# Interface edits in a minibinder against a blue copper domain

The target is a blue (type 1) copper domain-containing protein from an Actinomycetes bacterium, possibly a single domain of it.

Target sequence: MGATVIKAVPSLRFDAKTYGPVSAGDVTIGYSNEDSVRHTLILAKGDTKVPNFKLVIGKKGDVDSGTVTLEKGEYTLICDVPGHSNMRATLTVE

The binder is a 63-residue minibinder with this starting sequence: DNYFGGVSEATIERRANYLKRKLRRGEITRSQAIRRAKRFYLRNGGDKDNLDDLVAFVLSILA

Structure prediction before any mutation:
């Protein structure tokens, strides 16, 4: 069982470029907004979106969290808000 | 085309630039361009909770 916390920070970034490693299985992800605009968080492995998982932090100071089942590998953390396409990081799952 | 099976920013940009050309030629109004961009986004797998963000992004391109 793994856990990681991710922050959205000015301007349109995650607070790190890499996260983990976390253990495969159920992973709890926390997400907090230190930026001034709405951000989201989804996961992809390769070019496949992890289904049924999305976190949303609407304004500065907002938090969200969720648990998702992940396999070993490298995942991309993505903010899917139009215009935020450079807001990306990796999550290593071992 | 898209790593999560939906619409990429590049695809949205291409569509918005197409609509901008029609707008500049007087073929559509600004309101029509926005409506078409929203329909395109949703039809191509865009998440509806991002619609206000989509409008802001498209307006920046249409300007």
């Amino acid at each position: 069982m793994g856990a990681t916390v991710i922050k959205a920070v000015p301007s349109l970034r995650f607070d790190a470029k890499t996260y983990g490693p976390v253990s495969a299985g159920d992973v709890t992800i926390g997400y907090s907004n230190e930026d001034s605009v709405r951000h989201t968080l989804i996961l992809a492995k390769g070019d496949t979106k992890v289904p049924n998982f999305k976190l949303v932090i609407g304004k500065k100071g907002d938090v969200d969290s969720g648990t998702v089942t992940l396999e070993k590998g490298e995942y991309t953390l993505i903010c899917d808000v139009p215009g935020h396409s450079n807001m990306r990081a990796t999550l290593t799952v071992e | 085309d898209n790593y999560f099976g939906g619409v990429s920013e590049a695809t949205i940009e291409r569509r918005a630039n197409y609509l901008k050309r029609k707008l500049r030629r007087g073929e559509i109004t600004r309101s029509q361009a926005i409506r078409r961009a929203k329909r395109f986004y949703l039809r191509n797998g865009g998440d509806k909770d991002n619609l206000d963000d989509l409008v802001a992004f498209v307006l920046s391109i249409l300007a």

The site centers on a target loop running from Asp80 to Ser85. It is flanked by the basic Arg38 and Lys54 and by a strand surface carrying Ile42, Ala44, Ile78 and Arg88. All structures and binding effects described here are computed, not measured. Each mutant is made from the running best, initially the starting design, and compared with it.

## Y3W + G5K + E9H

Binder Tyr3 grazes target Asp47 and Arg88, Gly5 has no steady contact, and Glu9 in helix 1 hydrogen-bonds to the target backbone from Gly83 to Ser85. With all three replaced, predicted affinity decreases sharply. No reliable binding mode emerges, and this mutant alone cannot show which edit is responsible.

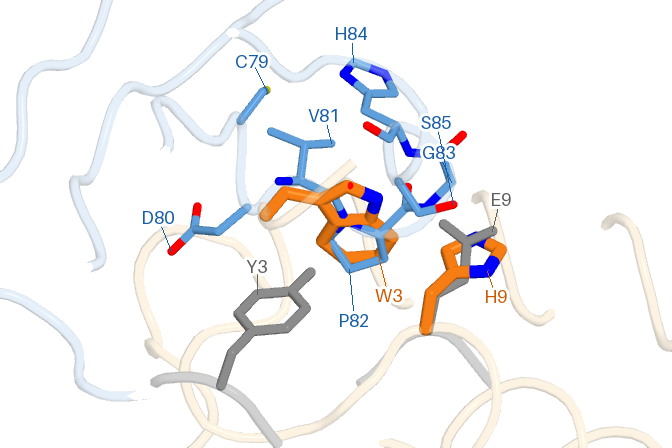
E9H and Y3W overlaid on the earlier pose near target Cys79 to Ser85, with old side chains gray, new ones orange and target residues blue. Only one of the repeated predictions is pictured each time, with dashes for its possible hydrogen bonds; the text follows the consensus of the predictions, so the two can differ.

## N2D

Asn2, in the binder's N-terminal loop, only brushes target Asp47. The aspartate mutant comes out far behind in the prediction. Asp2 makes marginal contact with target Arg88 instead. Repulsion from target Asp47 may contribute, but such faint contacts do not explain so large a loss.

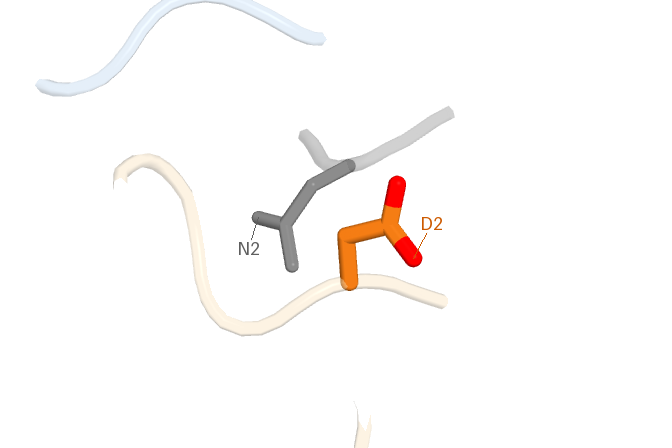
N2D, with no target residue near enough to be drawn.

## D53E

Binder Asp53, in helix 3, forms a salt bridge with target Arg38 and rests against Val81. When it is lengthened to glutamate, the modelled interface deteriorates. Glu53 keeps both contacts, but binder Asp49 loses its salt bridges and Ile12 leaves target Pro82, suggesting that the extra methylene shifts the binder.

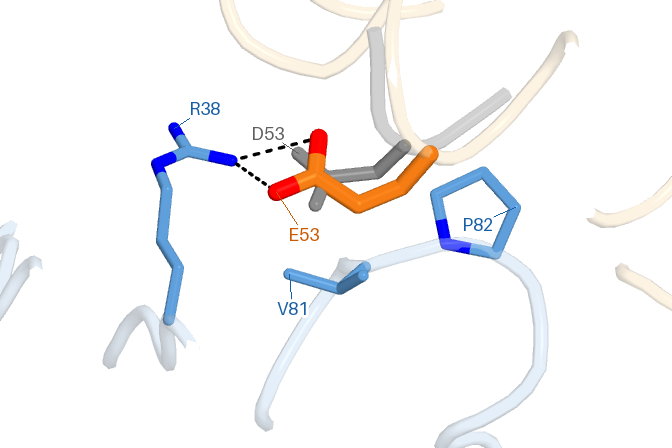
D53E with target Arg38, Val81 and Pro82.

## E9S

This edit shortens binder Glu9, which hydrogen-bonds to target Gly83, His84 and Ser85. Predicted affinity is essentially unchanged, and the edit is not kept. Ser9 holds only Gly83, while binder Asn50 gains a hydrogen bond to target Lys54. A negative charge therefore seems dispensable at position 9.

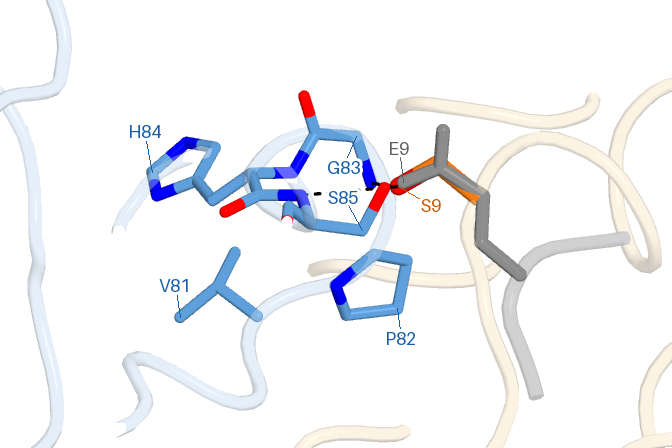
E9S with target Val81 to Ser85.

## N50Q

Binder Asn50, in the loop before helix 3, hydrogen-bonds to target Arg38 and Asp80 and lies against Pro82. Glutamine brings a large decrease in predicted affinity. The binder can no longer be placed with confidence. Since the amide is preserved, its reach probably matters.

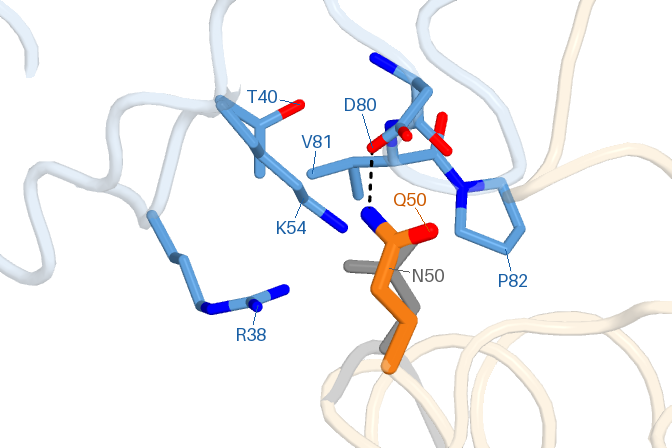
N50Q with target Arg38, Asp80 and Pro82.

## F4L

Phe4, in the binder's N-terminal loop, sits against target Ile78. With leucine there, the modelled interface deteriorates severely. No dependable pose is found, so hydrophobic character alone appears insufficient at this position.

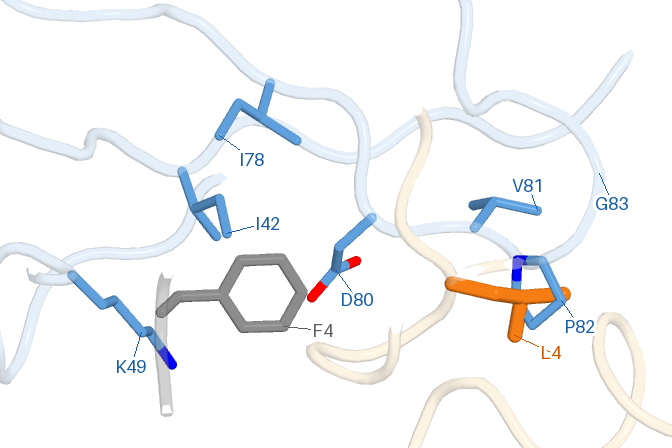
F4L overlaid on the earlier pose near target Ile42, Lys49 and Ile78.

## F4Q

The same binder phenylalanine, in contact with target Ile78, becomes glutamine. Predicted affinity increases, and this mutant becomes the running best. Gln4 only skims target Asp47, but binder Tyr3 now settles against target Ile42 and Lys49. A polar residue at position 4 may leave the strand surface to the neighboring ring, which phenylalanine and leucine might hinder.

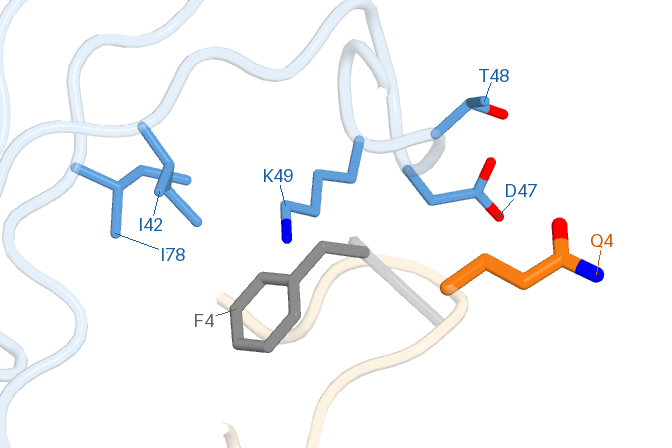
F4Q with target Ile42, Asp47, Lys49 and Ile78.

## F57W

Binder Phe57, in helix 3, covers target Pro82 and Gly83. The tryptophan mutant comes out behind in the prediction. Trp57 covers the same residues, but binder Glu9 loses its hydrogen bond to the target Ser85 backbone, perhaps because the larger ring alters the fit around the loop.

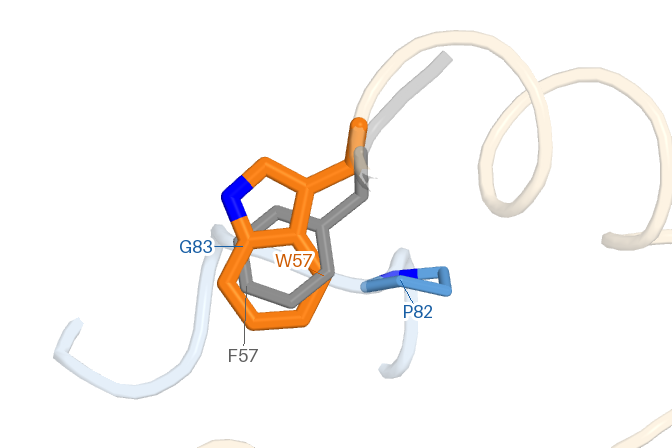
F57W with target Pro82 and Gly83.

## N2A + Y3F + E9D

Binder Asn2 grazes target Asp47, Tyr3 lies across target Ile42, Ala44, Asp47, Lys49 and Ile78, and Glu9 holds target Gly83 to Ser85. The modelled interface improves, and all three edits join F4Q in the running best.

Ala2 lightly touches target Arg88. Phe3 keeps the tyrosine's partners except Ile42, and its backbone hydrogen-bonds to Arg88. Asp9 retains the bonds to target Gly83 and Ser85, and binder Gln4 now meets Ser85. Better seating of the N-terminal segment is a plausible reason, though no single edit can take the credit.

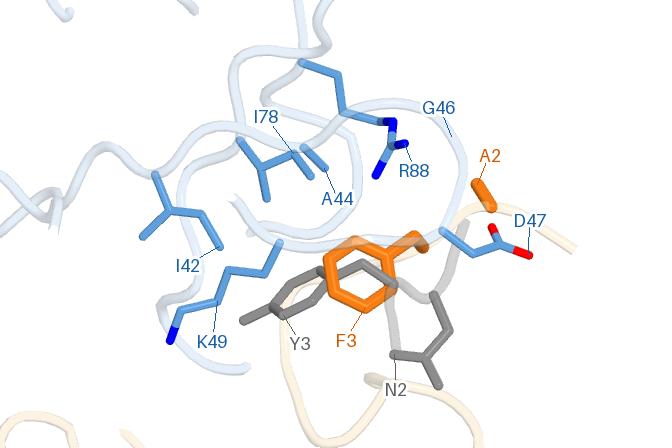
Y3F and N2A with target Ala44, Asp47, Lys49, Ile78 and Arg88.

## D9H

Histidine replaces binder Asp9, the hydrogen-bond partner of target Gly83 and Ser85. Predicted affinity decreases steeply. As with the earlier mutant containing His9, the model finds no convincing pose. Glutamate, serine and aspartate are all accommodated, so the bulky ring probably fits poorly against the target backbone.

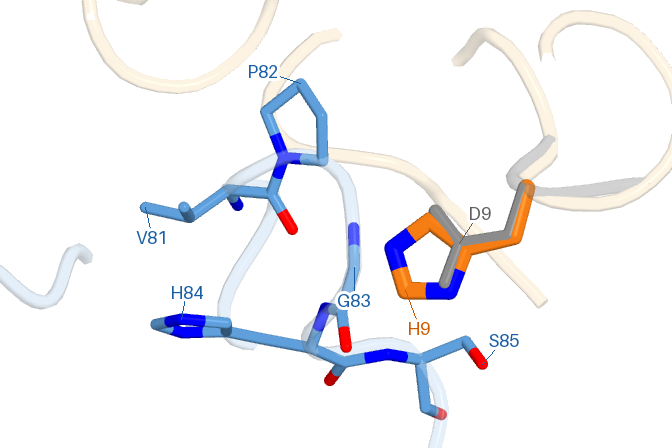
D9H overlaid on the earlier pose near target Val81 to Ser85.

## N50L

Binder Asn50, hydrogen-bonded to target Arg38 and Asp80, becomes a nonpolar residue of similar size. The mutant comes out behind in the prediction. Leu50 contacts target Asp80 and Pro82 without those bonds. Binder Gln4 gains bonds to the target backbone, but Asp49 loses its salt bridges and Ile12 its packing. The lost polar network likely outweighs the gains.

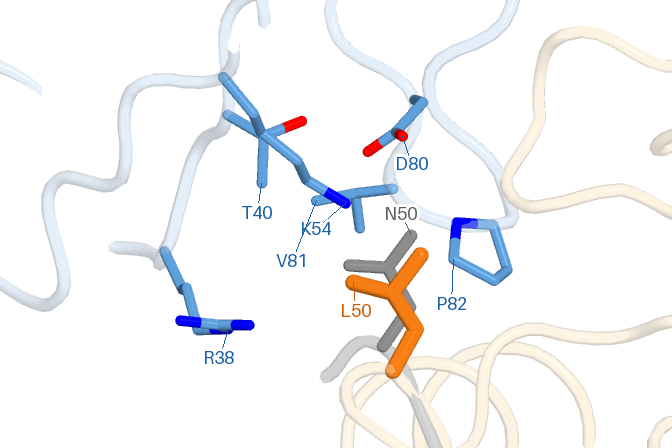
N50L with target Arg38, Lys54, Asp80 and Pro82.

## D49N

Binder loop residue Asp49 forms salt bridges with target Arg38 and Lys54. With the neutral amide in its place, predicted affinity decreases. Asn49 keeps the backbone hydrogen bond to Arg38 but neither bridge, and binder Gln4 leaves target Ser85. Because the shape hardly changes, charge is the likely cause.

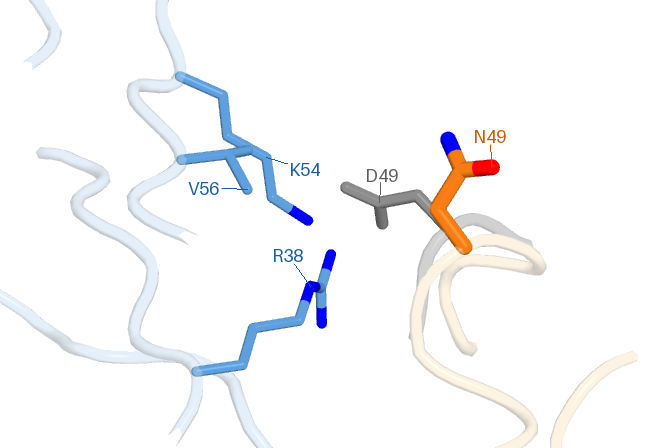
D49N with target Arg38, Lys54 and Val56.

## F57E

Glutamate replaces the binder ring that covers target Pro82 and Gly83. The modelled interface deteriorates. Glu57 scarcely reaches either residue, and binder Gln4 loses target Ser85, although Phe3 gains target Ile42. Together with F57W, this suggests that the patch prefers a nonpolar face of moderate size.

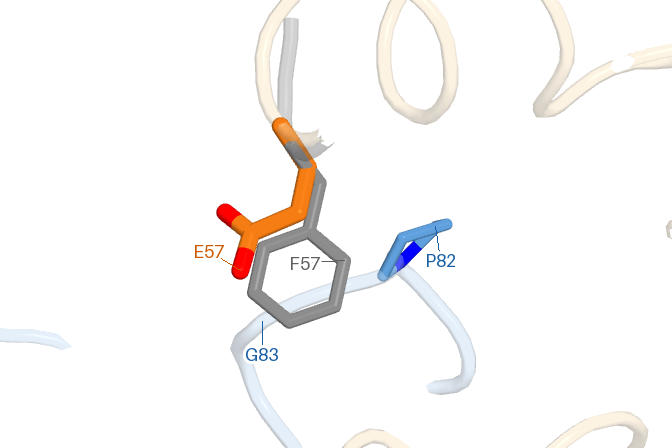
F57E with target Pro82 and Gly83.

## N50F

An aromatic ring replaces the binder amide that links target Arg38 and Asp80. Predicted affinity decreases. Phe50 spreads over target Arg38, Thr40 and Asp80 to Pro82, but without the hydrogen bonds. New contacts form at the binder's N-terminus, while binder Asp47 loses its salt bridge to target Lys54 and Ile12 leaves target Pro82. Broader packing apparently cannot replace well-placed polar groups.

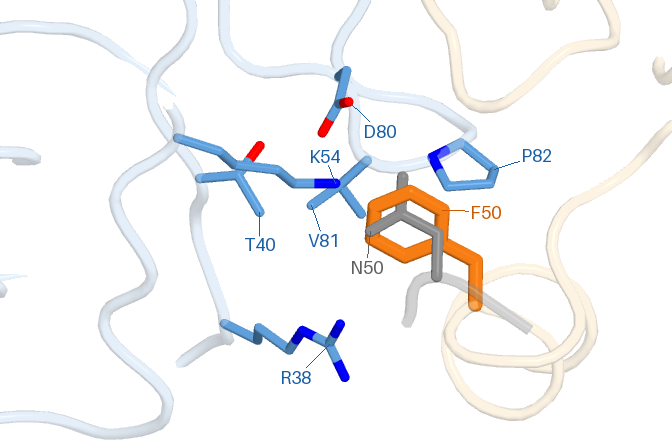
N50F with target Arg38, Thr40 and Asp80 to Pro82.

## A2V + N50S + D53K

Binder Ala2 brushes target Arg88, Asn50 bonds to target Arg38 and Asp80, and Asp53 pairs with that same Arg38. This mutant comes out far behind in the prediction. Its binding mode is unresolved. Repulsion between Lys53 and target Arg38 is plausible, but the effects of the edits cannot be separated.

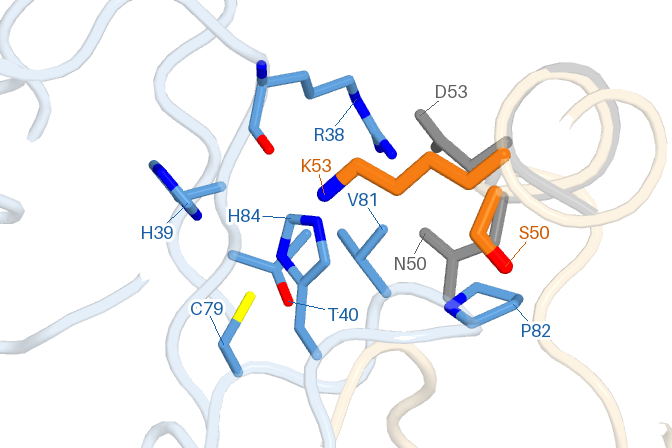
N50S and D53K overlaid on the earlier pose near target Arg38, Val81 and Pro82.

## L54E

Binder Leu54, in helix 3, rests on target Pro82. With glutamate, the modelled interface deteriorates. Glu54 still touches the proline, but binder Asp49 loses its salt bridges to target Arg38 and Lys54. A carboxylate probably suits the nonpolar ring poorly and may disturb the binder's nearby acidic loop.

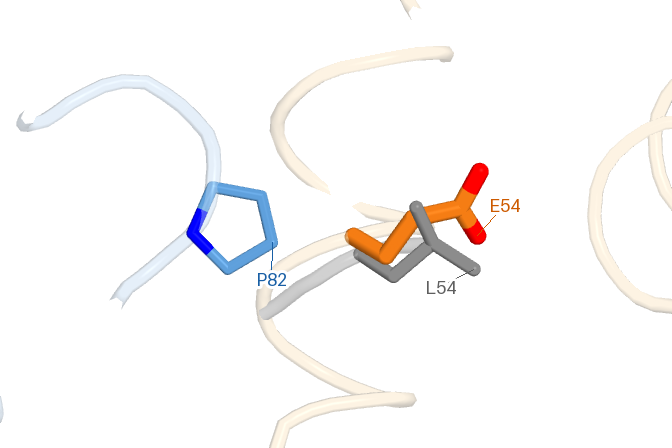
L54E with target Pro82.

## Final design

The overall best carries N2A + Y3F + F4Q + E9D and comes out far ahead of the starting design in the prediction, with a confidently modelled interface.

Final sequence: DAFQGGVSDATIERRANYLKRKLRRGEITRSQAIRRAKRFYLRNGGDKDNLDDLVAFVLSILA

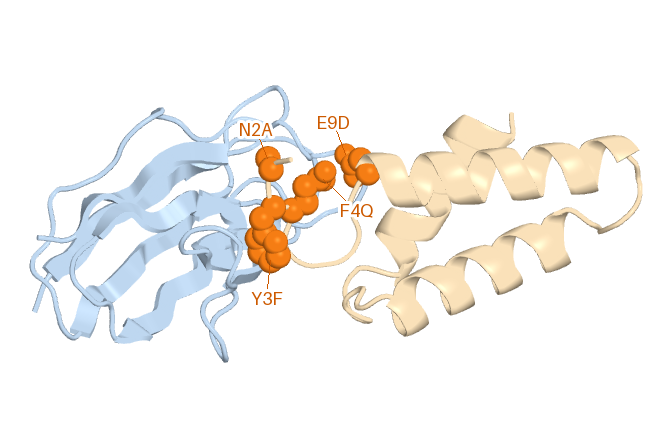
The final complex, with the target pale blue, the binder pale orange and side chains that differ from the start as orange spheres.

## What this target wants from a binder

The predictions favor enclosing target Pro82 with binder Ile12, Tyr41, Leu54 and Phe57, although the first two are untested by edits. Beside this largely nonpolar cluster they favor short polar side chains: aspartate at 49 for target Arg38 and Lys54, asparagine at 50 for target Arg38 and Asp80, and aspartate at 53 for target Arg38.

Near the binder's N-terminus, they favor an aromatic ring at 3 on the target's strand surface, glutamine at 4, and an acidic or small polar residue at 9 to hydrogen-bond near target Gly83.

The predictions disfavor aspartate at 2, leucine at 4, histidine at 9, loss of charge at 49, longer or nonpolar side chains at 50, extra length at 53, glutamate at 54 or 57, and tryptophan at 57.